# Design review: a minibinder against GpR

The target is P2 phage tail completion protein R (GpR).

Target sequence: MSKLQCLTQFLKANLPERVWKTEFTSEMDEIQFIPAQKEVGLDQYQMLIQKFEAVIAWGRFPYRELDPRYIPLLINAWLAEQDNVLGESNLEQEPPSMTVDVDGETAVVVVTLSLAEPIVMKEDTLGIIPFEGKKWSIVDPQIGFAEHADIYRDVKDDN

Starting binder sequence: GYKLERLSEDVVLVLYSAQLPNGKRFFMRMIIESEGELANVTTTIFDEDGNEVRRLKEVVPRPSDAGARQLARMHVTMFRFVIKRYN

Every structure and binding verdict here comes from computation, not from experiment.

## F81L

Phe81, on the binder's helix, rests against target residues Glu23, Thr25, Ala57, Gly59 and Val108. F81L yields a binder predicted to grip the target about as firmly as the starting design.

Leucine reaches only the target's Gly59 and Val108, which suggests that the ring's wider coverage adds little. The starting sequence remains the working design.

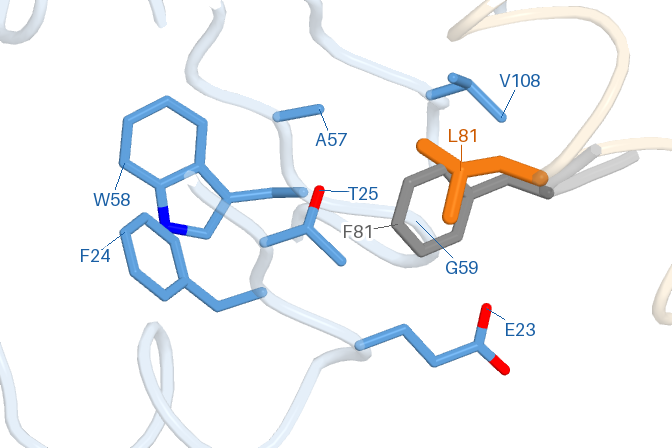
F81L, with the old side chain in gray, the new one in orange and target residues, including Thr25, Ala57, Gly59 and Val108, in blue. In every panel, a dashed line is a polar contact in that particular model; some don't hold up in repeat predictions, and the text doesn't count them.

## T77M

A turn earlier on the helix, Thr77 lies against the target's Val55 and Val110. All told, the T77M variant is expected to bind much like the working design.

Methionine keeps both valines and extends to the target's Thr25, Glu27 and Ala57. The cost of ordering a flexible chain may offset the added packing. Thr77 stays.

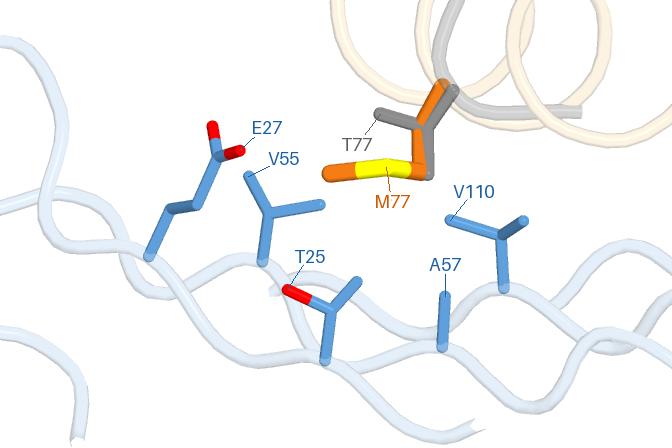
T77M with target residues Thr25, Glu27, Val55, Ala57 and Val110.

## R69N

R69N replaces a helix arginine that forms a salt bridge with the target's Glu30. The predicted call is little change in binding.

Asparagine makes no lasting contact with the target, so the bridge appears dispensable, as ion pairs often are when water competes for them. The mutation is not kept.

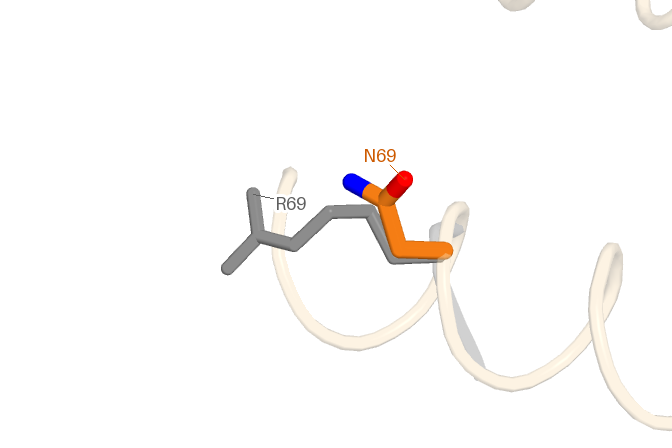
R69N, with the old binder laid onto the new pose and no target residue near enough to draw.

## E58T

Glu58, on the binder's fifth strand, hydrogen-bonds to the target's Thr99. The prediction marks E58T as probably a neutral change.

Threonine has no stable partner on the target, while the binder's Ala66 picks up a contact with target Glu94. The glutamate's hydrogen bond seems to be worth little, and the working design is unchanged.

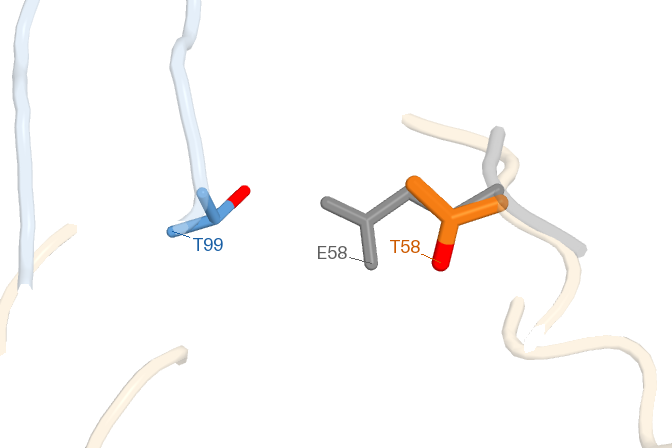
E58T beside target Thr99.

## M74E

Consider M74E, which puts a charge where the helix's Met74 nestles against target Ser97, Met98, Thr99, Val110 and Thr112. It helps predicted binding.

Glu74 hydrogen-bonds to target Ser97, Thr99 and Thr112 while still touching Val110. These strands are rich in hydroxyl groups, which a carboxylate probably satisfies better than methionine can. Nearby, the binder's Gln70 gains a hydrogen bond to the backbone of target Pro95, although binder Glu58 and Arg69 lose their polar links. M74E enters the working design.

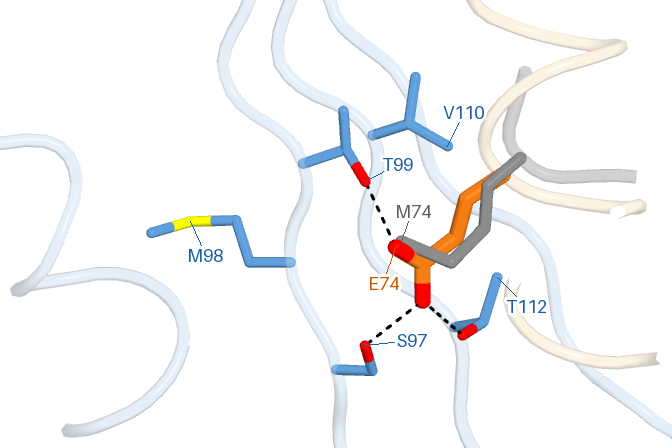
M74E among target Ser97, Met98, Thr99, Val110 and Thr112.

## H75M

The next helix residue, His75, leans on the target's Thr99. H75M yields a binder predicted to grip the target far less firmly than the working design.

Methionine still touches Thr99, but the binder's Glu74 loses its hydrogen bond to target Thr112, and binder Gln70 and Arg54 lose packing against target Ser97 and Asp103, respectively. Histidine may help position the surrounding interface, though these modest changes hardly explain so large a drop. His75 stays.

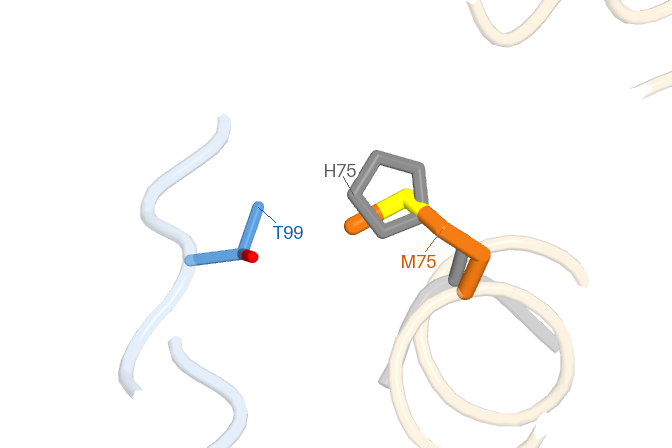
H75M beside target Thr99.

## H75Y

H75Y swaps the same histidine, resting on target Thr99, for a larger ring. On balance, this variant is expected to bind more weakly than the working design.

Tyrosine keeps that contact, and the binder's Leu56 and Met78 gain packing, but binder Arg54 loses its hydrogen bond to the backbone of target Val102 and its packing against Asp103. Since both replacements touch Thr99, histidine's particular size or polarity probably matters more than the contact itself. The mutation is set aside.

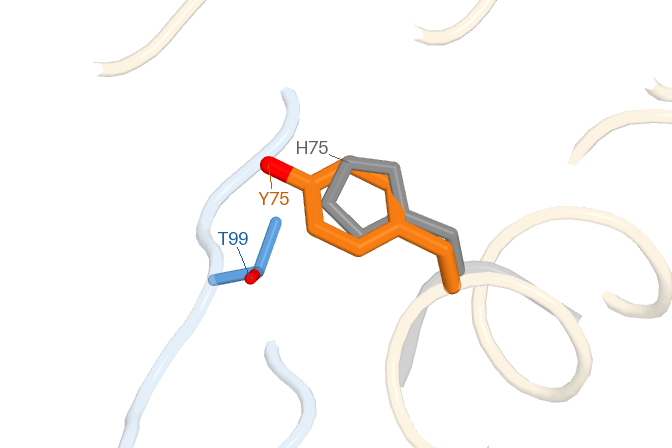
H75Y beside target Thr99.

## E58R

E58R reverses the charge of the binder's Glu58, which now only grazes target Thr99. The predicted call is enhanced binding.

Arginine reaches from the fifth strand to hydrogen-bond with target Thr99 and the backbone of Met98. Those bonds may help, as may removing a negative charge near the binder's new Glu74 and an acidic target face. The neutral E58T result was obtained before Glu74 was present. E58R joins M74E in the working design.

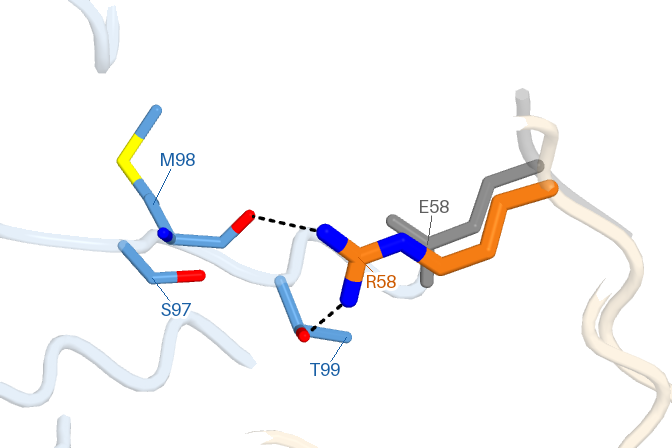
E58R with target Ser97, Met98 and Thr99.

## R58Q

R58Q puts a shorter, uncharged side chain in place of the arginine bonded to target Met98 and Thr99. Predicted binding is probably unaffected.

Glutamine only brushes those residues, so arginine's hydrogen bonds are unlikely to be the main source of its gain. Being rid of glutamate once Glu74 is present fits the results better. The working design keeps Arg58.

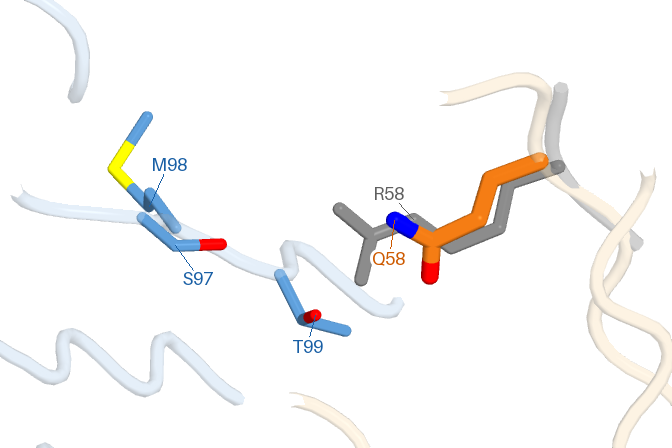
R58Q with target Ser97, Met98 and Thr99.

## E74Q

Next is E74Q, which keeps the shape but removes the charge of the helix glutamate bonded to target Ser97, Thr99 and Thr112. It hurts predicted binding severely.

Glutamine bonds to the same residues and also to the backbone of Ser97, while the binder's Gln70 loses its hold on target Pro95 and Ser97. With such similar contacts at position 74, the likely difference is their quality: a carboxylate generally accepts stronger hydrogen bonds from hydroxyls than an amide does. Glu74 stays.

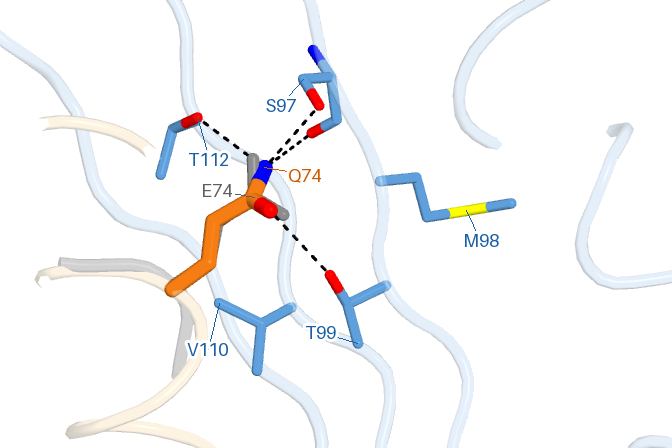
E74Q among target Ser97, Met98, Thr99, Val110 and Thr112.

## M78W

Met78, on the helix, sits against the target's Asp101 and Val108. M78W yields a binder predicted to grip the target more firmly than the working design.

Tryptophan keeps both contacts and adds a hydrogen bond to Asp101. The indole seems suited to this mixed site, offering a rigid nonpolar face to the valine and an NH to the carboxylate. Elsewhere, binder Leu56 meets target Asp101, binder Tyr16 bonds to target Asp157, and binder Arg69 regains its salt bridge, though Glu74 loses its bond to target Thr112. M78W is carried forward with M74E and E58R.

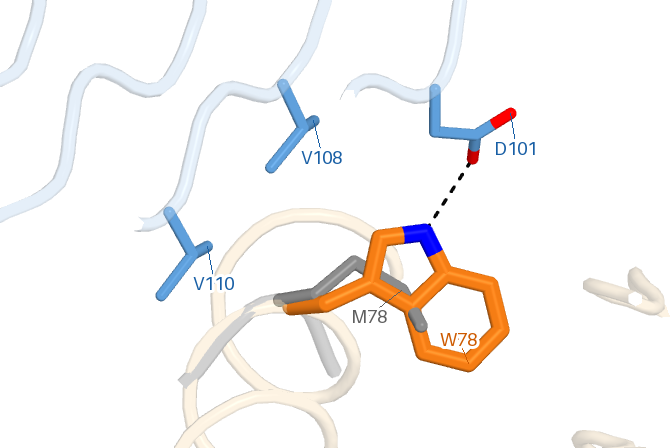
M78W with target Asp101, Val108 and Val110.

## L56S

Leu56, on the fifth strand, now covers target Thr99 and Asp101. All told, the L56S variant is expected to bind far more weakly.

Serine scarcely reaches Thr99, and the binder's Gly1 and Tyr16 lose contacts with Asn159 and Asp157 in the target's C-terminal tail. Leucine probably fills space over the target strand and shelters nearby polar bonds from water, which a small hydroxyl side chain cannot do. Leu56 is retained.

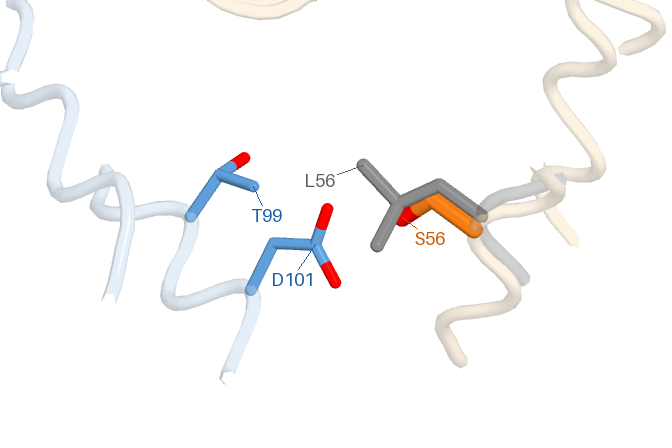
L56S with target Thr99 and Asp101.

## E74N

E74N shortens and neutralizes the binder's Glu74, currently hydrogen-bonded to target Ser97 and Thr99 and to the backbone of Met98 and Thr99. The predicted call is reduced binding.

Asparagine bonds to target Thr99 and Thr112 and to the backbone of Ser97 and Val110, while binder Gln70 lets go of target Glu94 and Pro95. Both amides fall short despite finding partners, which again points to the charge. The contacts do not explain why asparagine costs less than glutamine. Glu74 remains.

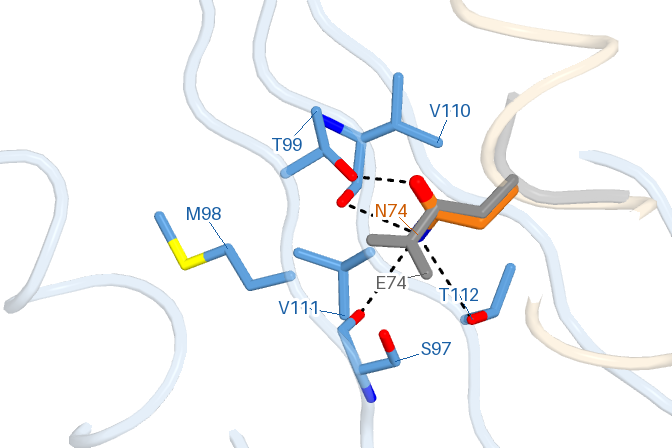
E74N with target Ser97, Met98, Thr99, Val110, Val111 and Thr112.

## S17E

Ser17, on the binder's second strand, hydrogen-bonds to the target's Asp158 through both backbone and side chain. The prediction rates S17E as probably neutral.

Glutamate makes no persistent contact, and binder Gly1 and Tyr16 also lose contacts with the target's tail. The tail may be too mobile to contribute much, which would place the cost of L56S at the leucine's own site. The working design keeps Ser17.

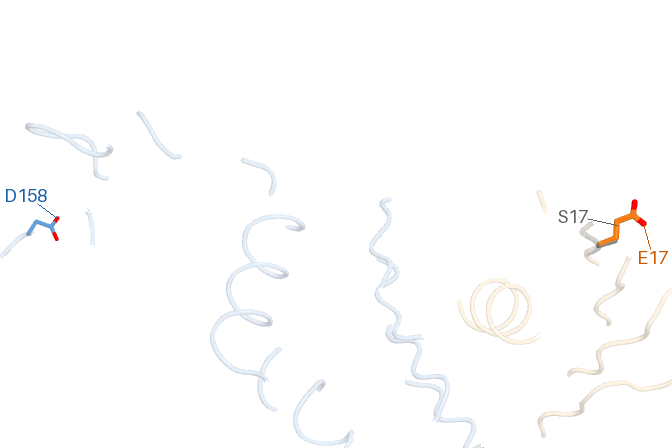
S17E beside target Asp158.

## R54L

Take R54L, on the fifth strand, where Arg54 forms salt bridges with target Asp101 and Asp103 and bonds to the backbone of Val102. It greatly harms predicted binding.

Leucine only skims Asp101, the binder shifts on the target, and some tail contacts disappear. Arginine probably anchors the pose at this acidic patch, where a hydrocarbon can supply neither charge nor hydrogen bonds. Arg54 stays.

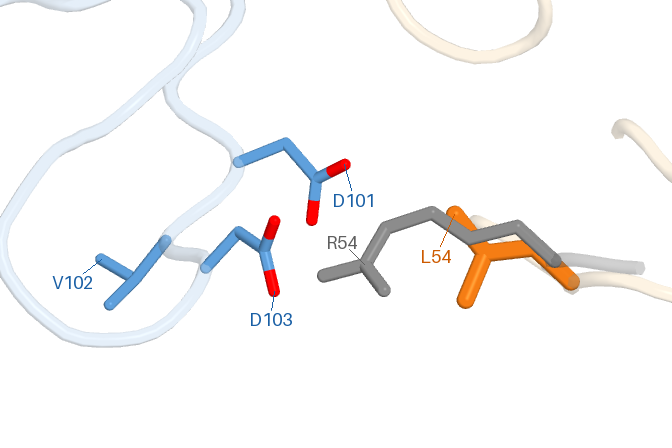
R54L with target Asp101, Val102 and Asp103.

## W78R

The helix's Trp78 hydrogen-bonds to target Asp101 and presses against it and Val108. W78R yields a binder expected to hold the target less firmly than the working design.

Arginine touches both residues and forms a salt bridge with Asp101, while some tail contacts are lost. Because binder Arg54 already pairs with that aspartate, another positive charge may not repay the loss of the broad ring. Trp78 is retained.

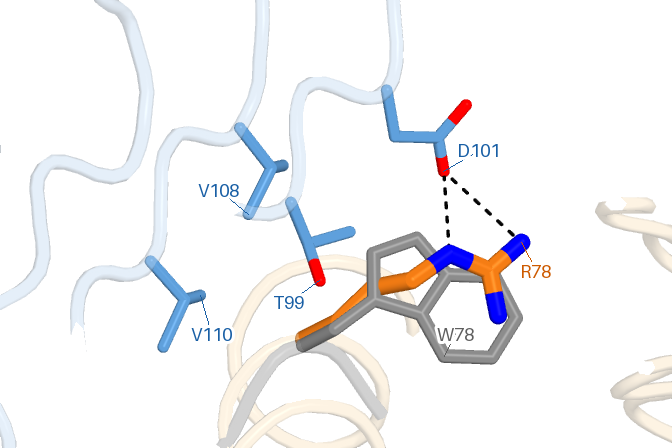
W78R with target Thr99, Asp101, Val108 and Val110.

## R25H

Arg25, on the binder's third strand, forms a salt bridge with target Asp158. Overall, the R25H variant is predicted to bind about as well as the working design.

Histidine finds no steady partner, and binder Gly1 and Tyr16 again lose tail contacts. As with S17E, loosening the tail appears to cost little. The mutation is not adopted.

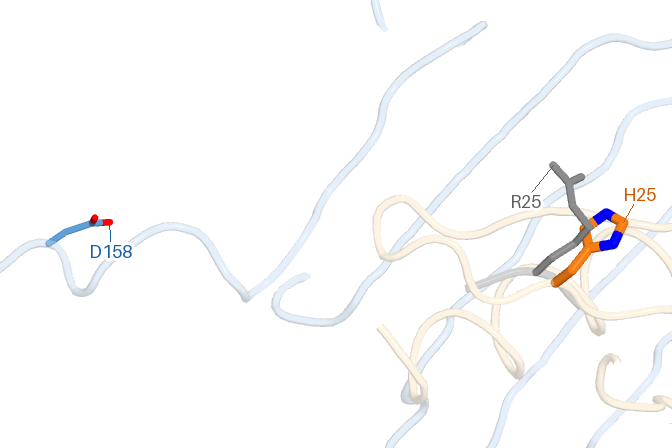
R25H beside target Asp158.

## The design with E58R, M74E and M78W

The best design carries E58R, M74E and M78W. It is predicted to bind far better than the starting design, and its interface is modelled with confidence.

Final binder sequence: GYKLERLSEDVVLVLYSAQLPNGKRFFMRMIIESEGELANVTTTIFDEDGNEVRRLKRVVPRPSDAGARQLAREHVTWFRFVIKRYN

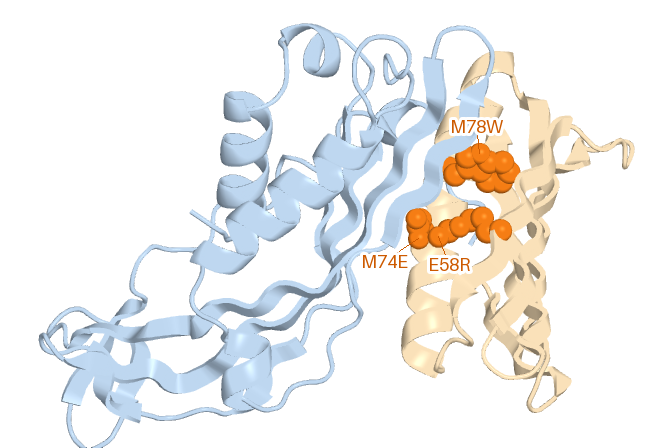
The whole final complex, with the target in pale blue, the binder in pale orange and the side chains changed by E58R, M74E and M78W as orange spheres.

## What GpR wants from a binder

The predictions favor a binder whose helix and fifth strand converge on the target stretch from Ser97 to Asp103. On the helix, they favor glutamate at 74 facing the target's hydroxyls, histidine at 75, and tryptophan at 78 spanning target Asp101 and Val108. On the strand, they favor arginine at 54 against target Asp101 and Asp103, and leucine's nonpolar bulk at 56. At 58, arginine improves on glutamate once Glu74 is present, and glutamine does about as well.

The substitutions tried at binder positions 17, 25, 69, 77 and 81 leave predicted binding about the same, so these offer the most apparent freedom. The changes to avoid, by the same predictions, are an amide at 74, methionine or tyrosine at 75, arginine in place of tryptophan at 78, serine at 56 and leucine at 54. Throughout, matching the chemistry of that central target strand appears to matter more than adding contacts around it.